# A minibinder against a charged helical face of Boletales carbonic anhydrase

An exposed valine sits among lysines and glutamates on a helix of the target, a carbonic anhydrase from Boletales. A 73-residue minibinder faces this patch with its second and third helices.

Target sequence: MVDFVKANNTFVSQHSEKMHEVSKLGPPPSEHLIVLTCMDARLNPFKFLGLNEGEAHVIRNGGGYAKDALNSIILSQQFLQTRSIAVIHHTDCGMTHFTVPELRHKILETHVGKLSPDKASQVKKEYVELEERQAFRPFKDVDESVKEDVQFLKVNPMVKSEEGSITGWVYETESGKIRRVV

Starting binder: MSRAHRELLKFAERHLNEDDAEIALDLADKAVRTKSAETARKLEIYLAVSGYPPEENPEVEKIRRVLLEEVAQ

Backbone model:
Amino acid sequence: MVDFVKANNTFVSQHSEKMHEVSKLGPPPSEHLIVLTCMDARLNPFKFLGLNEGEAHVIRNGGGYAKDALNSIILSQQFLQTRSIAVIHHTDCGMTHFTVPELRHKILETHVGKLSPDKASQVKKEYVELEERQAFRPFKDVDESVKEDVQFLKVNPMVKSEEGSITGWVYETESGKIRRVV
Amino acid sequence: MSRAHRELLKFAERHLNEDDAEIALDLADKAVRTKSAETARKLEIYLAVSGYPPEENPEVEKIRRVLLEEVAQ
């Protein structure tokens, strides 16, 4: 397990001058930008986009899925002055490795069969609500998943979308390159 | 009592424990009462994660189809 206290002591000792400058920043990101991307541990969006502290909100979830990030996007735009959104999905994403029926089977196998009837029913009810809200979105084609999410944001009346402000990209996990899809 | 309820009851008597049967029947009845396709999908999901997905269970597929017809009127 990583020793967070030791790692943080090192961070503080090495970055004291930088942290002085960071302390002058307010909460609104200076680039007025939201980056939505996958939580995959191989991705470091601050590095591959050249982003510094205070410049953008970076939202991460399973697959860079816009519907699952909607509440954060609304808060960011309404209270923290963001206007642009870059949706970035990536090759070899974990969301390409299963289907909804396979997830249903996994829930049954891992949880339901090992619980008391009351707990099993609770797990099933919880899962029903998550799936009905489309909380999980596996996909086959990464370019199409980006297009779907950009379109979802563009047509959602709670999302601010000036012409050209919502863009879609694919990060190539093998090379580190990004390419524009929309 | 709706047609979906009658079909589900037959299935539940053979395949579901008491708790699952009660929850499934409540979902079916609510879906018909409120004309809710959303609630109908919740029943489908509940049966699937109880071990009875419609793609592997013709009786469940029939229940799914009947219920959707009834909520659509």
């Amino acid at each position: 397990m990583v020793d967070f206290v030791k790692a943080n002591n090192t961070f503080v000792s090495q970055h004291s001058e930088k942290m002085h400058e960071v302390s002058k920043l307010g909460p609104p990101p200076s680039e007025h930008l939201i980056v939505l991307t996958c939580m995959d541990a191989r991705l470091n969006p601050f590095k591959f986009l050249g982003l510094n502290e205070g410049e953008a909100h970076v939202i991460r979830n399973g697959g860079g899925y816009a519907k699952d990030a909607l509440n954060s996007i609304i808060l960011s735009q309404q209270f923290l002055q963001t206007r642009s959104i870059a949706v970035i999905h990536h090759t070899d994403c974990g969301m390409t490795h299963f289907t909804v029926p396979e997830l249903r089977h996994k829930i049954l196998e891992t949880h339901v069969g090992k619980l008391s009837p009351d707990k099993a029913s609770q797990v099933k009810k919880e899962y029903v609500e998550l799936e009905e809200r489309q909380a999980f979105r596996p996909f086959k084609d990464v370019d199409e998943s980006v297009k779907e999410d950009v379109q979802f944001l563009k047509v959602n009346p709670m999302v601010k979308s000036e012409e050209g402000s919502i863009t879609g990209w694919v990060y190539e996990t093998e090379s580190g390159k990004i390419r524009r899809v929309v | 009592m709706s047609r979906a309820h009658r079909e589900l009851l037959k299935f539940a008597e053979r395949h579901l424990n008491e708790d699952d049967a009660e929850i499934a029947l409540d979902l079916a009845d609510k879906a018909v009462r409120t004309k809710s396709a959303e609630t109908a999908r919740k029943l489908e999901i509940y049966l699937a994660v109880s071990g009875y997905p419609p793609e592997e269970n013709p009786e469940v597929e029939k229940i799914r189809r009947v219920l959707l017809e009834e909520v659509a009127q």

All structures here, and the effect of every sequence change, come from computer prediction rather than measurement. Each step makes one or two swaps in the reference, the best design up to that point. Target residues are labelled as such, and all others belong to the binder.

## The middle of helix 3

Step 1 combines Y46G and E55D. Y46 rests against target K124 and V128, while E55, in a loop, only grazes target P101. With both introduced, the predicted verdict for binding is impairment. The variant has no reliable docked position, and the start remains the reference. Losing the tyrosine ring is the likelier cause, though this step cannot separate the swaps.

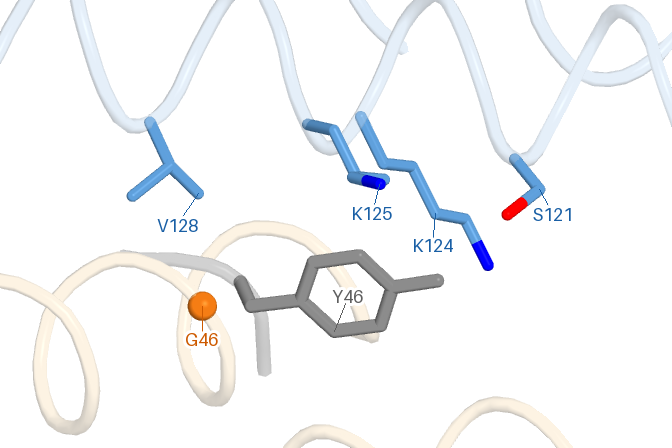
Y46G beside target S121, K124, K125 and V128, with the old side chain gray, the new one orange and target residues blue. Here and below, any dashes link polar atoms that lie close in one sampled model; a bond that most other predictions lack is treated as absent in the text.

Step 2 makes R41K, replacing an arginine that forms a salt bridge with target E132. The change seems to do little to modelled binding and is not kept. K41 lacks the bridge and lies near the like-charged target R104, which suggests that this bridge contributes little.

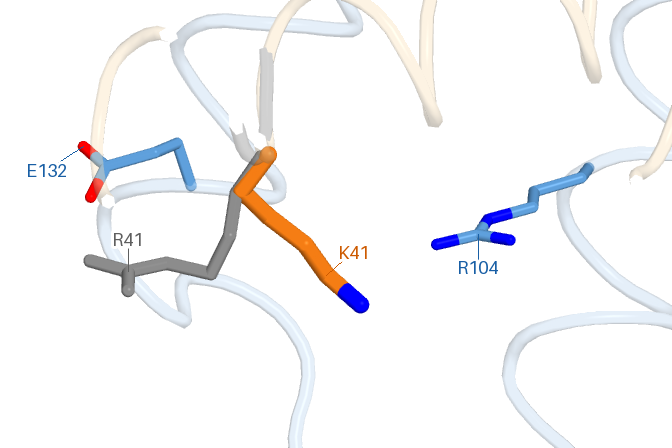
R41K with target R104 and E132.

Step 3 tries Y46D, again replacing the ring that lies on target K124 and V128. With aspartate introduced, computed affinity falls. The binder cannot be placed with confidence. An acid might in principle pair with the lysine, but aspartate is probably too short and polar to cover the valine.

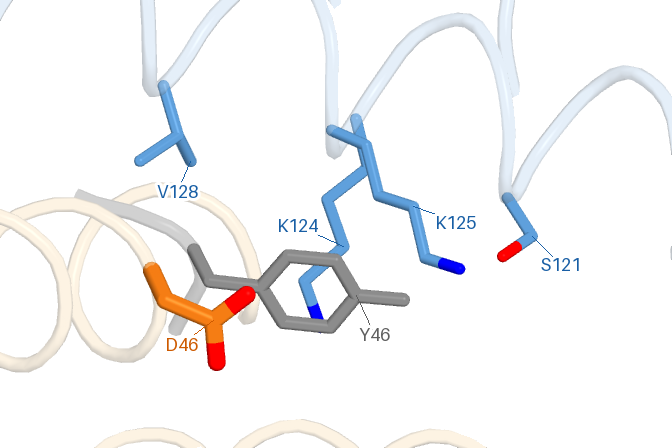
Y46D with target S121, K124, K125 and V128.

Step 4, Y46E, puts a longer acid at the same contact with target K124 and V128. Predicted affinity goes down sharply. Again no dependable arrangement emerges. Extra reach apparently does not let a charged group stand in for a broad ring, and Y46 stays.

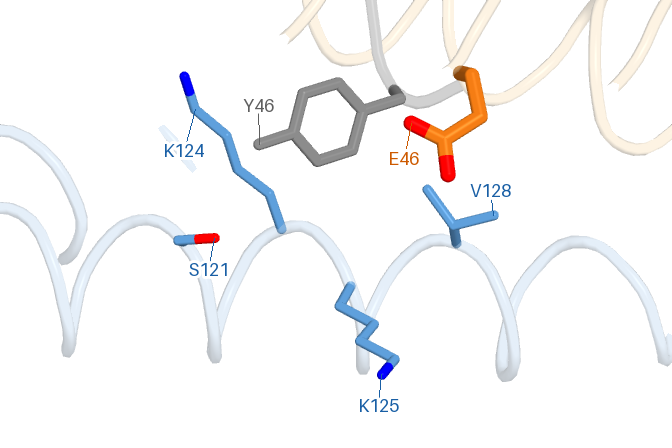
Y46E with target S121, K124, K125 and V128.

## Along target K125, E129 and E132

Step 5 makes I23W on helix 2, where isoleucine leans on target K125. With tryptophan in place, the binder roughly matches the reference in predicted binding. W23 touches the same lysine, so the added bulk seems tolerated but unproductive, and the swap is set aside.

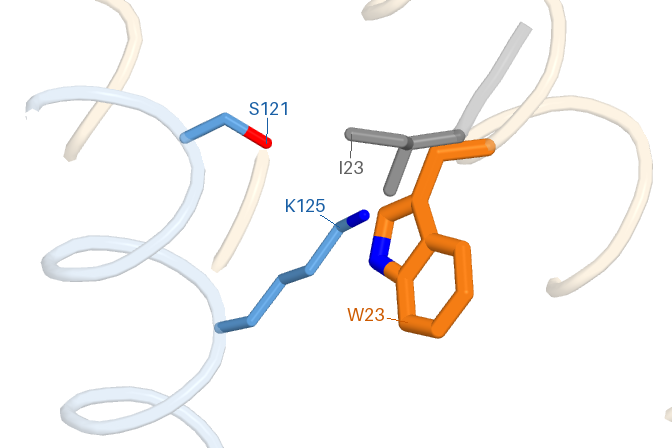
I23W with target S121 and K125.

Step 6 is K42L on helix 3. The lysine lies across target V128 and E132 and makes a salt bridge with target E129. If leucine is introduced, the computed verdict is severe impairment. There is no trustworthy pose to inspect. Lysine plausibly suits this spot because it offers both a hydrocarbon stem for the valine and a positive tip for the acids, whereas leucine offers only hydrocarbon.

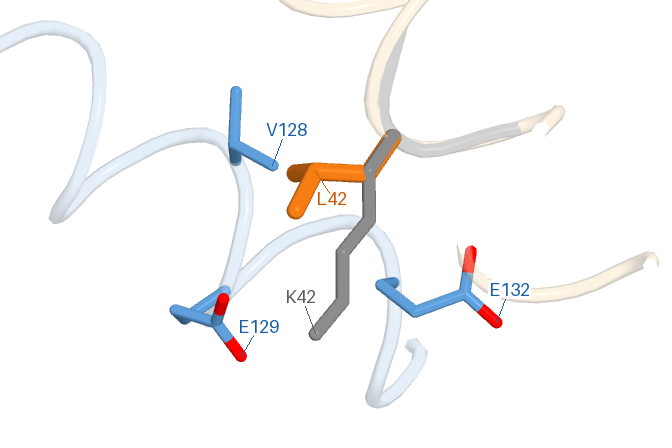
K42L, laid onto the earlier design's pose, with target V128, E129 and E132.

Step 7 makes E38R, one helical turn away, where the glutamate presses against the likewise negative target E132. The change seems to help predicted binding, and the variant becomes the reference. R38 keeps the contact and adds a salt bridge, probably turning repulsion into attraction. Elsewhere, K42 settles against target E129 and Y46 gains a hydrogen bond to target S121. D19 no longer sits close to target D118, and E44 loses its bridge to target R104.

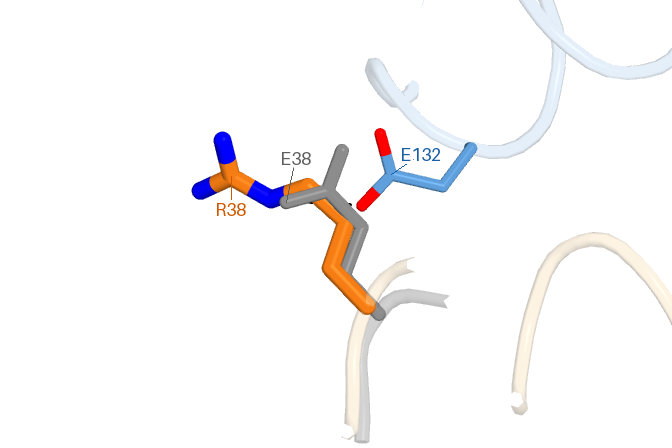
E38R with target E132.

Step 8 pairs L27Y on helix 2 with V71I on helix 4. Neither old residue touches the target consistently. With both introduced, expected affinity rises, and both pass into the reference. Y27 brushes target K125, V128 and E129, while I71 makes no steady contact. Location favors the tyrosine as the cause, but such light contacts do not settle it.

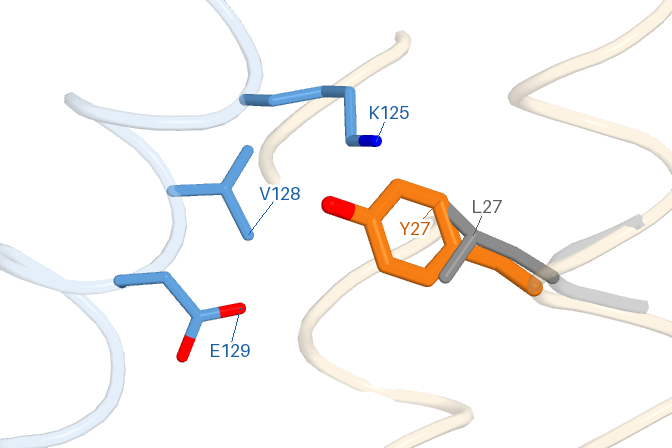
L27Y with target K125, V128 and E129.

## Around target V128

Step 9 combines R38M and I45A. R38 bridges to target E132, and I45, on helix 3, nestles against target Y127, V128, E131 and E132. Predicted affinity for the pair goes down. M38 still touches target E132 but has no charge to pair with it, and A45 only skims target R104, V128 and E131. R41 switches its bridge from target E131 to E132, and E44 regains target R104. Lost charge, lost packing or both could be responsible.

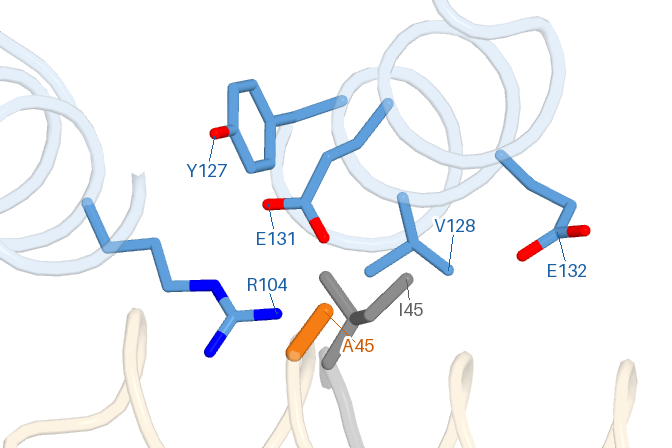
I45A with target R104, Y127, V128, E131 and E132.

Step 10, Y27D, replaces the ring that lightly touches target K125, V128 and E129. With aspartate in place, the binder is predicted to underperform the reference. D27 has no lasting target contact, and I23 loses its contact with target S121. The ring may provide useful cover at the rim, or an acid may be unwelcome near target E129.

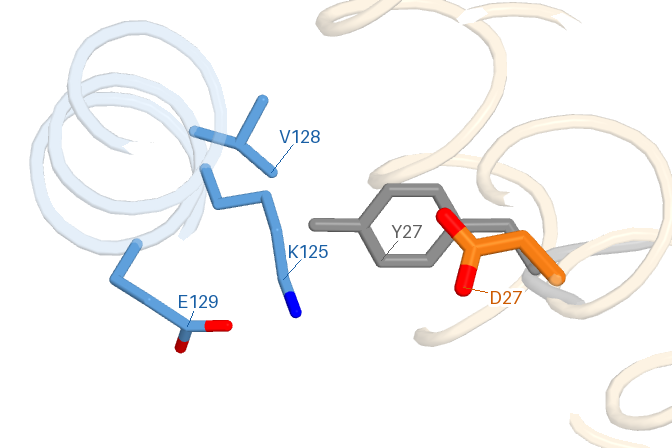
Y27D with target K125, V128 and E129.

Step 11 makes I45H alone, at the contact with target Y127, V128, E131 and E132. The modelled verdict for binding is a large impairment. H45 keeps target V128 and hydrogen-bonds to target E131 but gives up the remaining packing. R41 again shifts to target E132, against which K42 no longer rests. A flat, polar ring seems a poor substitute for a branched hydrophobic side chain here.

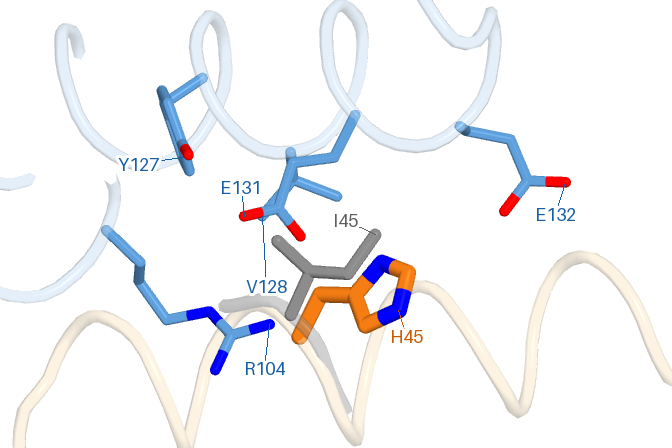
I45H with target R104, Y127, V128, E131 and E132.

Step 12 tries Y46M. The tyrosine now hydrogen-bonds to target S121 as well as covering target K124 and V128. The change seems to hurt computed binding, so the reference from step 8 stands. M46 retains both packing partners but not the hydrogen bond. Y27 moves onto target V128, while S50 loses its bond to target K124 and V49 its contact with target I107. Flexible hydrophobic bulk apparently does only part of tyrosine's job.

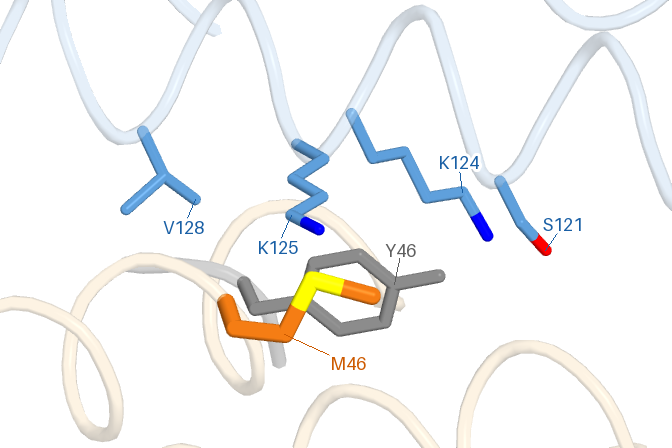
Y46M with target S121, K124, K125 and V128.

## Beside target S121 and K124

Step 13 makes I23T, where isoleucine touches target S121 and K125. With threonine introduced, predicted affinity rises, and this variant becomes the reference. T23 stays against target K125 and hydrogen-bonds to target S121, as D20 gives up its own bond to that serine. D19 comes to rest on target P117. A small side chain with a hydroxyl probably fits this polar edge better than isoleucine or tryptophan does.

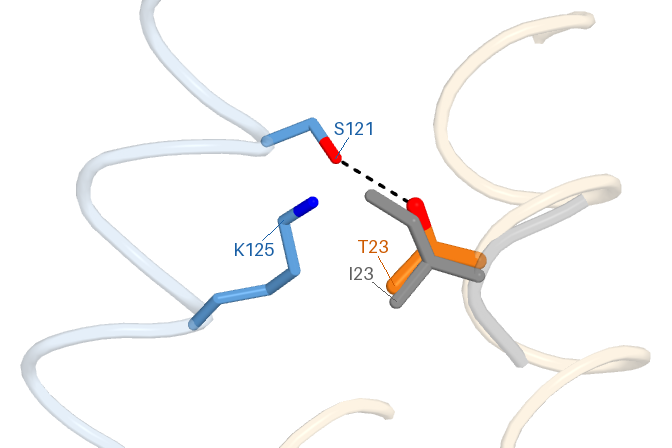
I23T with target S121 and K125.

Step 14, S50T, adds a methyl group to a helix 3 serine that hydrogen-bonds to target K124. Expected affinity goes down. T50 makes no steady target contact. V49 gains target L108, but D19 leaves target P117 and D118, and T23 loses its bond to target S121. The branched side chain may nudge the binder out of alignment.

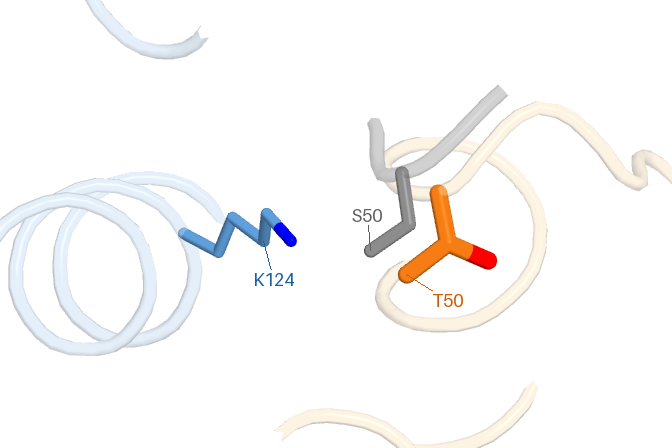
S50T with target K124.

Step 15 combines T23I and Y46F. Both old residues hydrogen-bond to target S121 and touch target K125, and Y46 also covers target K124 and V128. With these swaps in place, the binder trails the reference in predicted binding. I23 lies against target S121 and K125, and F46 against target K124 and V128. D20 recovers its bond to the serine, and D19 leaves target P117. The missing hydroxyls are a likely cause, but T23I undoes an earlier gain, so the cost of Y46F alone is unknown.

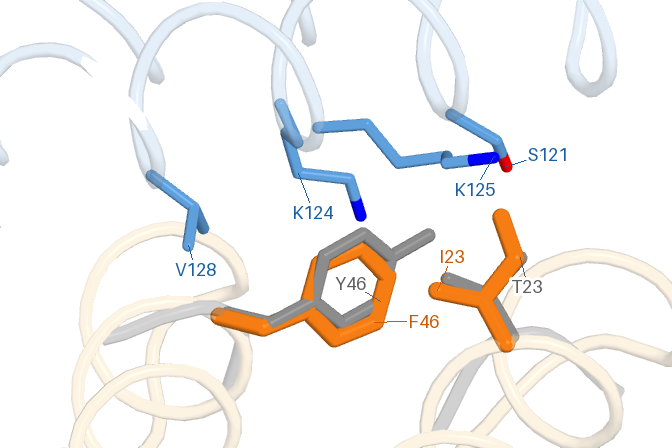
Y46F and T23I with target S121, K124, K125 and V128.

Step 16 pairs R38Y with S50E. R38 forms a salt bridge with target E132, and S50 a hydrogen bond with target K124. If both swaps are introduced, the predicted verdict is heavy impairment. Y38 touches target E132 without the bridge, while E50 lies against target K124 and pairs with its charge. D19 and T23 lose the same contacts as in step 14, hinting that a larger residue at position 50 disturbs helix 2, although either swap could account for the drop.

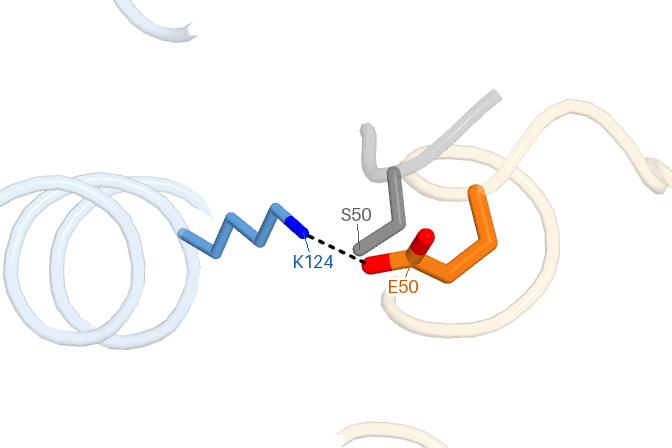
S50E with target K124.

## The whole interface

The best design overall comes from step 13. It carries I23T, L27Y, E38R and V71I, ranks far above the start, and has a confidently predicted interface.

Final binder: MSRAHRELLKFAERHLNEDDAETALDYADKAVRTKSARTARKLEIYLAVSGYPPEENPEVEKIRRVLLEEIAQ

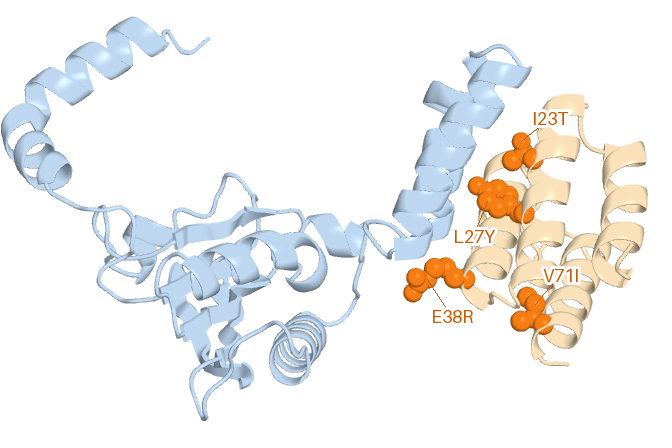
The final complex, with the target pale blue, the binder pale orange and side chains that differ from the start as orange spheres.

The predictions favor a hydrophobic center on helix 3: isoleucine at 45 over target Y127 and V128, and tyrosine at 46, which covers target K124 and V128 while bonding to target S121. V49 extends this patch but is untested. Toward target E129 and E132, they favor long, positive side chains, K42 and R38, while position 41 accepts arginine or lysine. Toward target S121 and K124, they favor small hydroxyl residues, T23 and S50, alongside the untested D20 salt bridge. Tyrosine is preferred to aspartate at 27.

The predictions argue against acids at 27, 38 and 46, leucine at 42, histidine at 45, methionine at 46, and probably anything larger than serine at 50. A new hydrogen bond or salt bridge is no assurance of better predicted binding when the surrounding contacts are lost.